# Changing a minibinder against an Lrp/AsnC family regulator

The target is an Lrp/AsnC family transcriptional regulator from Rhodobacterales.

Target sequence: MLDDIDRRILRLLQADPATAMPELAEATGLTPARATRRVDRLRADRIIQGSHAIIHWPALGYAVSVSLRITLDKAVARAFDEFISAARAVPEVIEIQTFLGRVDVRLSLIARDLSDYQRIYREDVLTLPHIADIEALMTVASVKSDESLPL

Starting minibinder sequence: SYADLLTEVVNVNGKEYTPKDLKEFLKDMAEDVGDEYKLKEVSVKPLKDDDGESYFEATKRLRRKQ

Modelled complex:
């Protein structure tokens, strides 16, 4: 089971996954070797499953960002499962959240420009199953051309 | 001022849009939603970010026809 030292390690790594091992060891009262062994065990036990970068999408040329608030037809028994499965297949949907209340699902969607958004919306969003209501909050901003984006 | 914000533009792939242009685009786009949905609302709000760059927030609401 996880002890108090393990929980301290997880808090530090959740706050900053790039924390250096000597710093982690100092913050937990362990030697670097002992801290490394604990982190290795937490990874081996699948307590730490990985990390990922959070990307500023406008820097990559996405001028359009949309938050879609969706209410599903709850008379359909498998509405959530079928909707979520279909929504995961849409590449431009970068986040899916489920809720209790009037709004059932919120999708975060990105697009390069208005024409791109129109195509995605018509072909990939409105075709999702079991939608009863959609409300979109859309942000449109200036972006540099792809040739000038730092990568 | 709010009046100045109403004349602001956002450049998207070399094309400049005013709040009126975006509102017209979103209304024209609504004609493409087909028979299953009806358009309930379109609004556009011009804003500035902390760096002074113009952007638009727009709301579009659709409801599935019964």
């Amino acid at each position: 089971m996880l002890d108090d030292i393990d929980r301290r390690i997880l808090r530090l790594l959740q706050a900053d996954p790039a924390t250096a091992m000597p710093e982690l060891a100092e913050a937990t009262g362990l030697t670097p070797a002992r801290a490394t062994r604990r982190v290795d065990r937490l990874r081996a036990d699948r307590i730490i499953q990985g990390s990922h970068a959070i990307i500023h999408w406008p820097a990559l040329g996405y001028a359009v960002s949309v938050s879609l608030r969706i209410t599903l037809d709850k008379a359909v028994a498998r509405a959530f499962d079928e909707f979520i499965s279909a929504a995961r297949a849409v590449p431009e949907v970068i986040e899916i959240q489920t809720f209790l209340g009037r709004v059932d699902v919120r999708l975060s969607l990105i697009a390069r420009d208005l024409s791109d958004y129109q195509r995605i919306y018509r072909e990939d969003v409105l075709t999702l199953p079991h939608i009863a209501d959609i409300e979109a909050l859309m942000t449109v901003a200036s972006v540099k051309s792809d040739e000038s984006l730092p990568l | 001022s709010y009046a100045d914000l109403l004349t602001e533009v956002v450049n998207v792939n070399g094309k400049e849009y005013t709040p009126k242009d975006l509102k017209e685009f979103l209304k024209d786009m609504a004609e493409d939603v087909g028979d299953e949905y009806k358009l309930k609302e379109v609004s556009v709000k011009p804003l500035k970010d902390d760096d002074g760059e113009s952007y638009f927030e727009a709301t579009k609401r659709l409801r599935r026809k019964q």

All structures here are computed models of target and binder together, and every binding outcome is a prediction from them, with nothing measured.

## Mutant 1: N13R

N13R is predicted to diminish binding. In the starting design, the binder's loop residue N13 hydrogen-bonds to target D113. Arginine might be expected to suit that acidic neighbor, but the mutant cannot be placed reliably on the target, so the cause is unclear. The starting design remains the current lead.

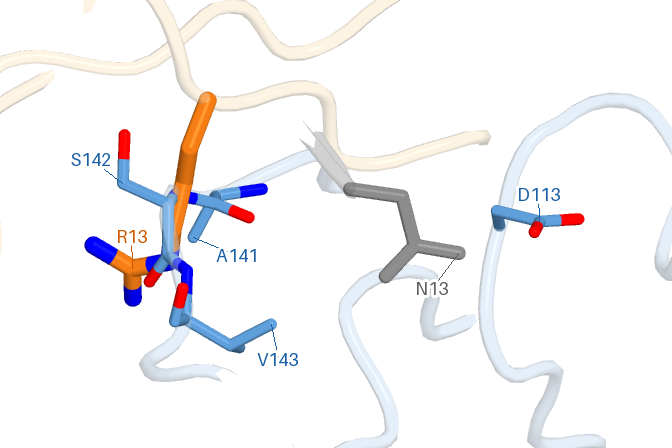
N13R laid onto the earlier design's pose near target D113, A141, S142 and V143, with the old side chain gray, the new one orange and target residues blue. Each close-up shows one of several predicted models, with close polar atoms joined by dashes; only those that persist from model to model count as bonds in the text.

## Mutant 2: L62Q

L62Q is computed to be favorable. In the binder's fourth strand, L62 rests against target Y121 and makes a backbone hydrogen bond with target I134. Glutamine keeps the backbone pairing and forms a hydrogen bond to Y121. A polar partner for the tyrosine probably outweighs the packing lost elsewhere, between binder V10 and target V140 and A141, and between binder K60 and Y121. This mutant becomes the current lead.

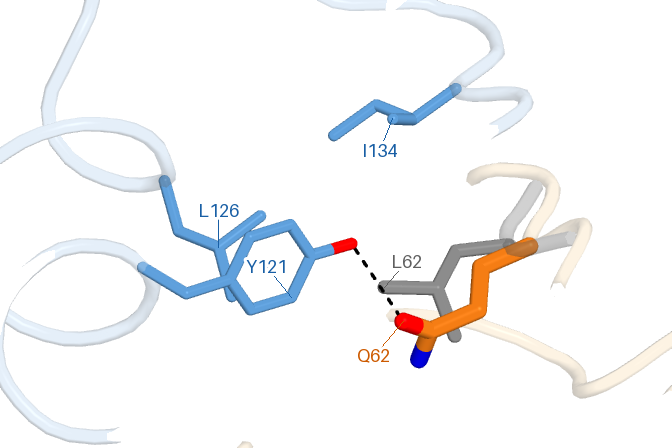
L62Q with target Y121, L126 and I134.

## Mutant 3: E41K

E41K is predicted to stabilize the complex. In the binder's third strand, E41 has no lasting contact with the target, while lysine just grazes target E135. Binder V33 also gains packing against target R122, and binder T59 against E135. Replacing a negative charge with a positive one near a glutamate may improve the electrostatics, although no salt bridge appears. The change is carried forward.

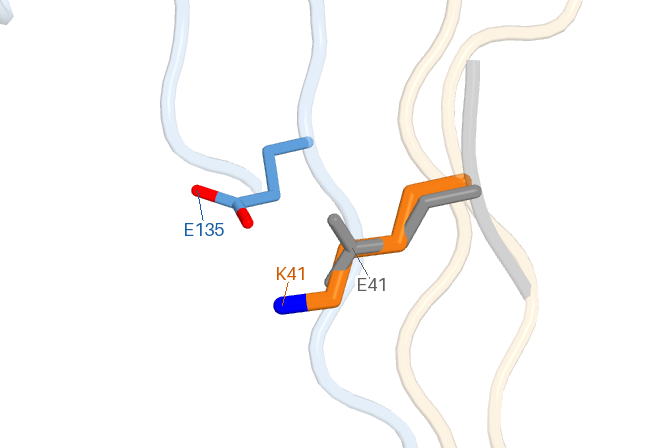
E41K with target E135.

## Mutant 4: V12N + D32Q + E57V

V12N + D32Q + E57V is predicted to diminish binding sharply. In the current lead, V12 in the first strand lies against target A63 and D113. D32, in the second helix, hydrogen-bonds to target Q118 and forms a salt bridge with R122, while E57 in the fourth strand only brushes target L137, M138 and T139.

The mutant has no dependable binding pose. Making position 12 polar or removing the charge at 32 could be costly, but no single change can be blamed. None is kept.

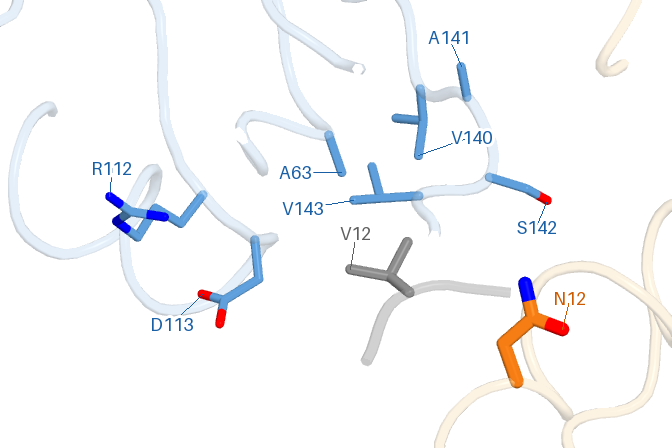
V12N laid onto the earlier design's pose, with target A63, R112, D113 and V140 through V143.

## Mutant 5: N13R

N13R, now made in a binder carrying Q62 and K41, is computed to be strongly unfavorable. Here the binder's N13 only skims target D113 and V143, so the loss of its contacts hardly explains so large an effect. The arginine mutant again yields no trustworthy placement, and the current lead stands.

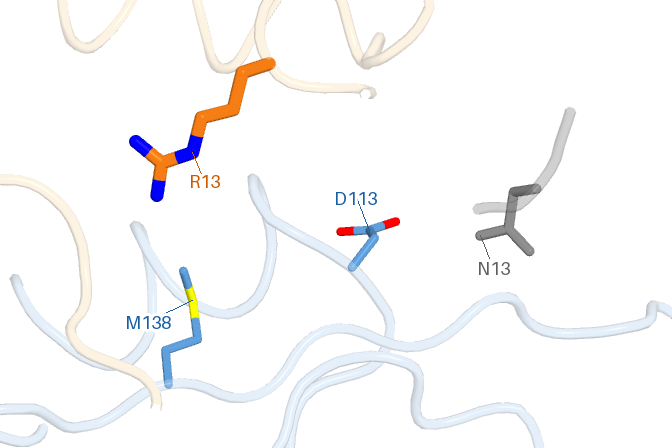
N13R laid onto the earlier design's pose, with target D113 and M138.

## Mutant 6: R64K

R64K is predicted to destabilize the complex severely. R64, in the binder's fourth strand, pairs with the backbone of target A132 and also leans against that residue. Lysine preserves the charge, yet the modelled pose becomes uncertain. Arginine's longer reach and flat guanidinium group may matter here, though there are no reliable new contacts to confirm it. R64 stays.

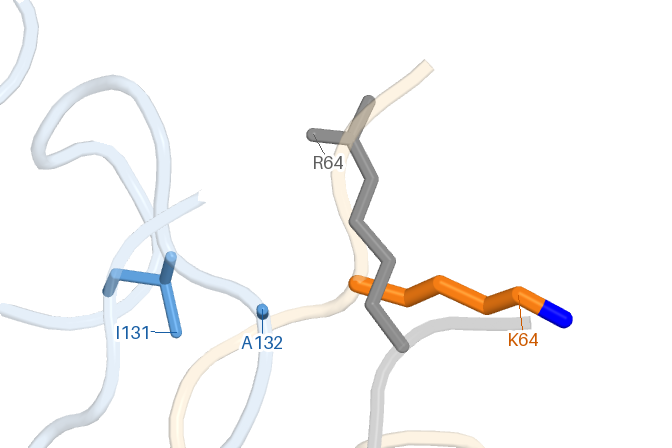
R64K laid onto the earlier design's pose, with target I131 and A132.

## Mutant 7: F25Y + Y37W + K60L

F25Y + Y37W + K60L is predicted to boost binding. In the binder's second helix, Y25 retains phenylalanine's packing against target L114 and Q118 and adds hydrogen bonds to Q118 and the backbone of S115. In the third strand, W37 covers target L126 and I131 as tyrosine does, but with a larger ring system. In the fourth strand, L60 trades lysine's hydrogen bond to target Y121 for nonpolar contact and keeps the backbone pairing with A136.

Binder L22 loses touch with target M138. Each change is chemically plausible, but this mutant cannot apportion the gain. All three enter the current lead.

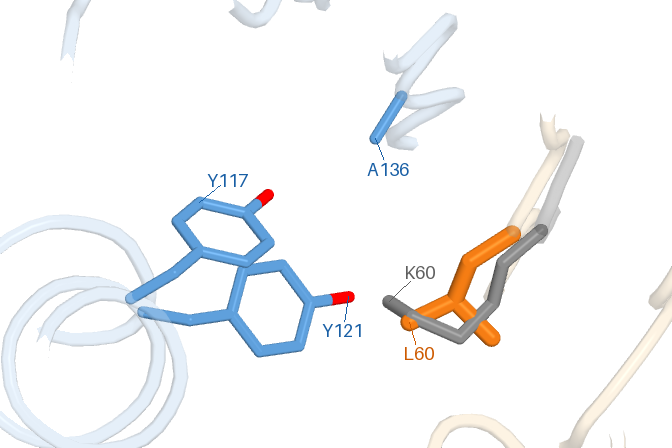
K60L with target Y117, Y121 and A136.

## Mutant 8: Q62L

Q62L is computed to be unfavorable. Restoring leucine to the binder's fourth strand gives up the hydrogen bond to target Y121 for packing against Y121 and L126, with the backbone bond to I134 intact. Binder Y25 gains a hydrogen bond to the backbone of target L114, but binder V33 loses contact with Y121 and R122.

Glutamine is now preferred over leucine in two backgrounds, which suggests that its hydrogen bond is worth more than nonpolar contact here. Q62 is retained.

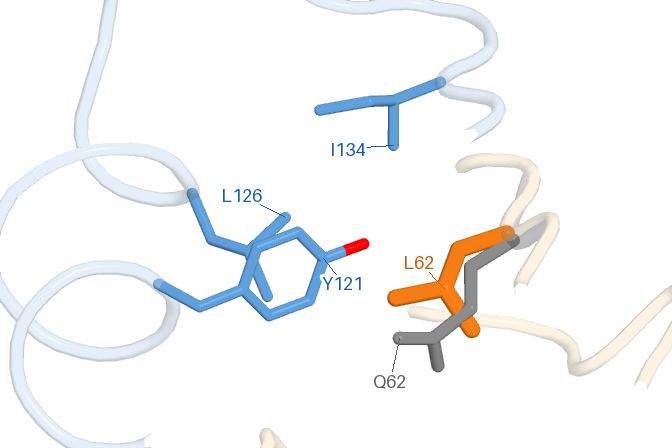
Q62L with target Y121, L126 and I134.

## Mutant 9: N13R + M29L + D32E

N13R + M29L + D32E leaves predicted binding essentially unchanged. The binder's R13 replaces asparagine's hydrogen bond to target D113 with a salt bridge, bonds to the backbone of target G61, pairs through its own backbone with V143 and touches S145. In the second helix, L29 meets target Y117, Q118 and Y121 as methionine does. E32 preserves aspartate's bonds to target Q118 and R122 and adds packing against R122, while binder V33 loses contact with Y121.

Arginine can therefore be accommodated at 13, and its earlier penalties seem to depend on the surrounding sequence. The richer contacts bring no net gain, so the current lead is unchanged.

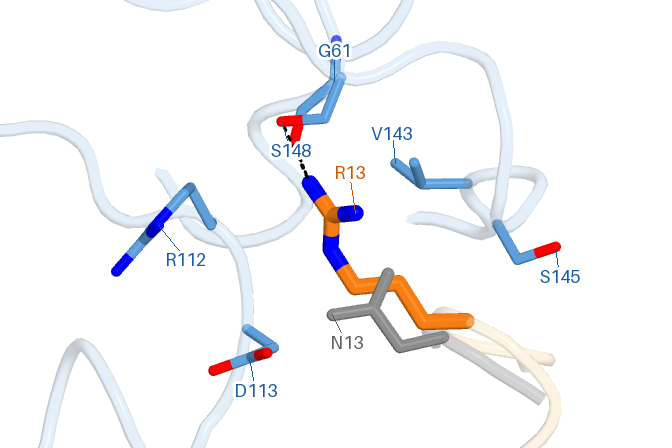
N13R with target G61, R112, D113, V143, S145 and S148.

## Mutant 10: K48R

K48R is computed to be neutral. Neither side chain at this position in the binder's third strand makes a persistent contact with the target, and the charge is the same, so little effect is expected. K48 stays.

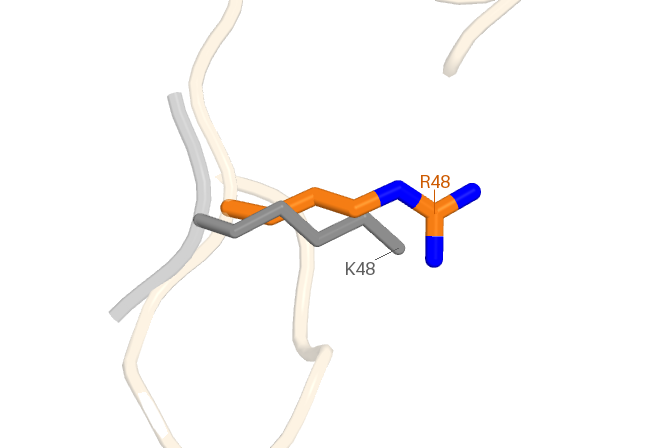
K48R, with no target residue near enough to be drawn.

## Mutant 11: N13G + M29V + E57R

N13G + M29V + E57R makes little difference to predicted binding. Glycine in the binder's loop forfeits the hydrogen bond to target D113. The shorter V29 still reaches target Q118 and Y121 but misses Y117. R57 turns a glancing contact into packing against target L137 and a hydrogen bond to T139.

Binder Y25 shifts its hydrogen bonds from target S115 and Q118 to the backbones of L114 and Q118, and binder D32 gains packing against R122. Gains and losses may cancel, or each may be small. The changes are not adopted.

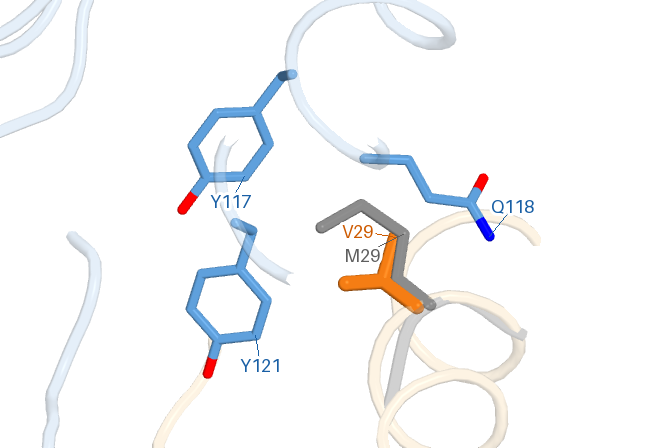
M29V with target Y117, Q118 and Y121.

## Mutant 12: F56M

With F56M, the predicted stability of the complex holds steady. This residue in the binder's fourth strand hydrogen-bonds to target V140 through the backbone, and methionine does so as well as phenylalanine. An aromatic ring appears unnecessary, but the current lead keeps F56.

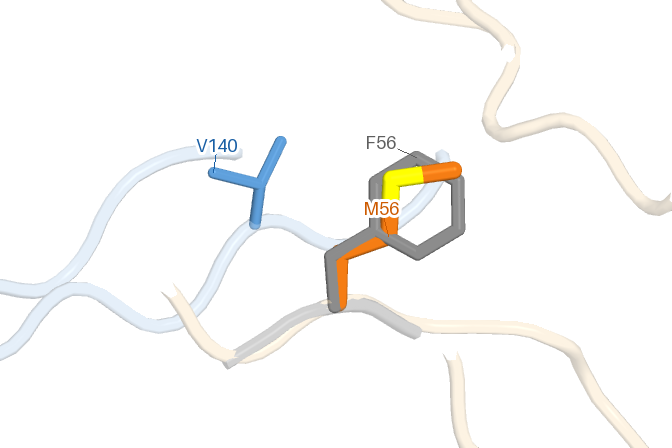
F56M with target V140.

## Mutant 13: E57R

E57R alone is computed to be neither favorable nor unfavorable. The binder's E57 has only faint contact with target M138 and T139, whereas arginine hydrogen-bonds to T139. The new bond may do little more than replace one with water. The change is set aside.

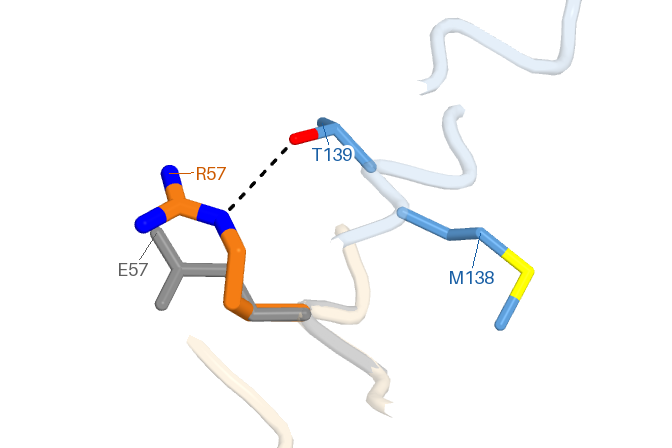
E57R with target M138 and T139.

## Mutant 14: R63V

R63V has no appreciable effect on predicted binding. In the binder's fourth strand, a salt bridge with target D133 gives way to simple packing against it. That bridge seems dispensable, perhaps because binder R61 also pairs with D133 and valine suits a strand well. The current lead keeps R63.

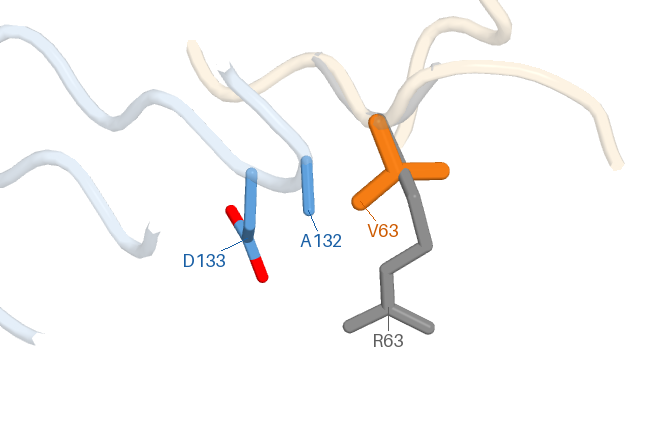
R63V with target A132 and D133.

## Mutant 15: L60F

L60F is predicted to destabilize the complex. Like leucine, the binder's F60 sits against target Y121 and pairs with the backbone of A136. It also presses against A136, and binder Y25 gains a hydrogen bond to the backbone of target L114. No lost contact explains the decline, though the rigid ring may be too bulky for this space. L60 is retained.

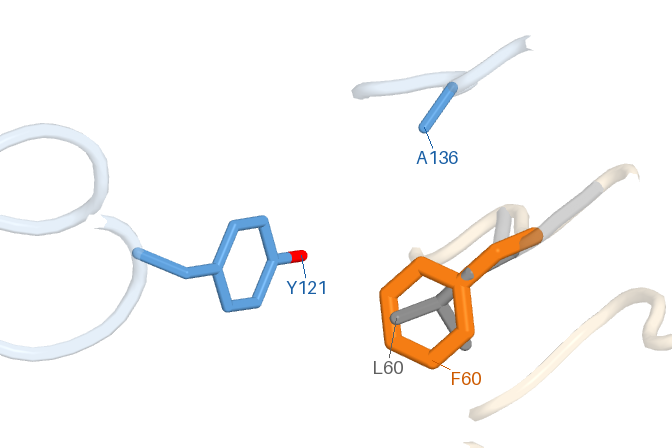
L60F with target Y121 and A136.

## Mutant 16: W37Y

W37Y is predicted to diminish binding. Both rings in the binder's third strand contact target L126 and I131, but tryptophan's broader surface probably covers this nonpolar patch more fully. The reversal isolates one change from mutant 7 and shows that W37 contributes in the current lead, where it stays.

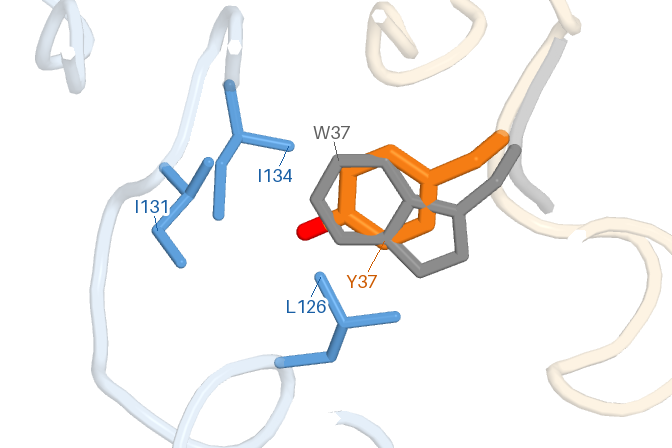
W37Y with target L126, I131 and I134.

## Mutant 17: M29H

M29H is computed to be unfavorable. The binder's M29 lies across Y117, Q118 and Y121 of the target helix. Histidine retains only Q118, through packing and a backbone hydrogen bond. Binder Y25 and D32 both lose their hydrogen bonds to Q118, and Y25 also loses its packing there while gaining a bond to the backbone of target L114.

Leucine and valine, tolerated in combination with other changes, both maintain contact with Y121. A polar ring thus seems a poor substitute for an aliphatic side chain, and M29 is kept.

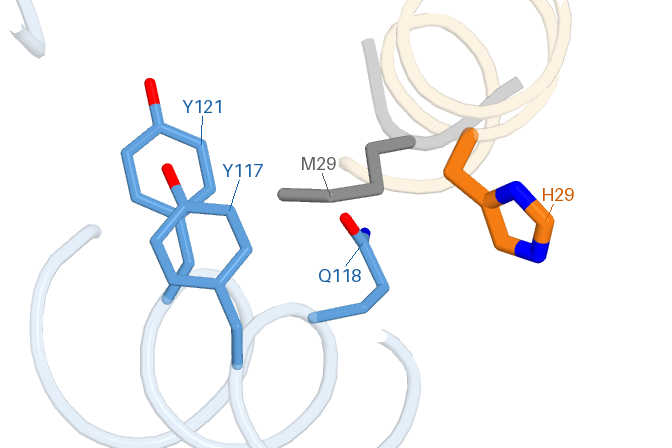
M29H with target Y117, Q118 and Y121.

## Mutant 18: F56G

F56G is predicted to destabilize the complex. The backbone hydrogen bond to target V140 survives, but the binder's first strand rearranges its contacts. Binder V10 and V12 now touch V140, V12 leaves target A63, and binder N11 loses its hydrogen bonds to target S142 and V143. Since methionine is tolerated, position 56 probably needs a substantial side chain to steady the local structure, which flexible glycine cannot do. The change is dropped.

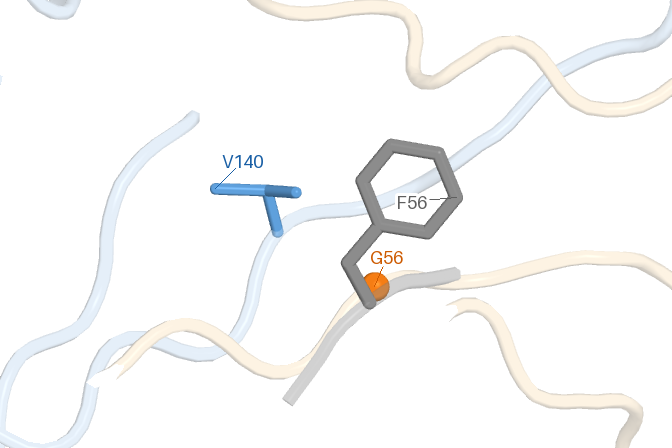
F56G with target V140.

## The overall best design

The best design is mutant 7, which carries F25Y + Y37W + E41K + K60L + L62Q. It is predicted to bind far better than the starting design, and its interface is modelled with confidence.

Final sequence: SYADLLTEVVNVNGKEYTPKDLKEYLKDMAEDVGDEWKLKKVSVKPLKDDDGESYFEATLRQRRKQ

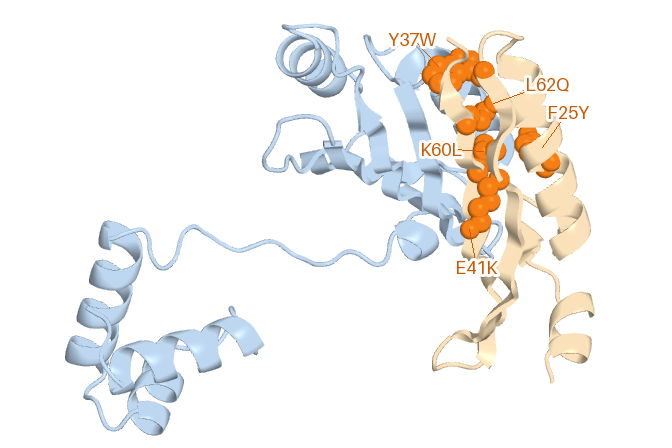
The whole final complex, with the target pale blue, the binder pale orange and the side chains that differ from the start as orange spheres.

## What this target wants from a binder

The predictions favor a binder strand that pairs with the target's strand, joining the backbones of binder positions 56, 58, 60, 62 and 64 to target V140, M138, A136, I134 and A132. Side chains along it still matter. The models prefer phenylalanine or methionine at 56, leucine at 60, glutamine at 62 to hydrogen-bond with target Y121, and arginine at 64.

Against the target helix, they favor an aliphatic side chain at binder position 29. The best design flanks it with Y25 and D32, which bond to target Q118, with D32 also pairing with R122, although neither is tested alone. Tryptophan is preferred at binder position 37 to cover target L126 and I131, and lysine at 41 near target E135. Binder positions 48, 57 and 63 tolerate the single changes tried, without predicted benefit.

The predictions argue against G56, F60, L62, K64, H29 and Y37 in the binder, and against the combination V12N + D32Q + E57V. Arginine at binder position 13 is a risk, tolerated in only one background and never computed to help.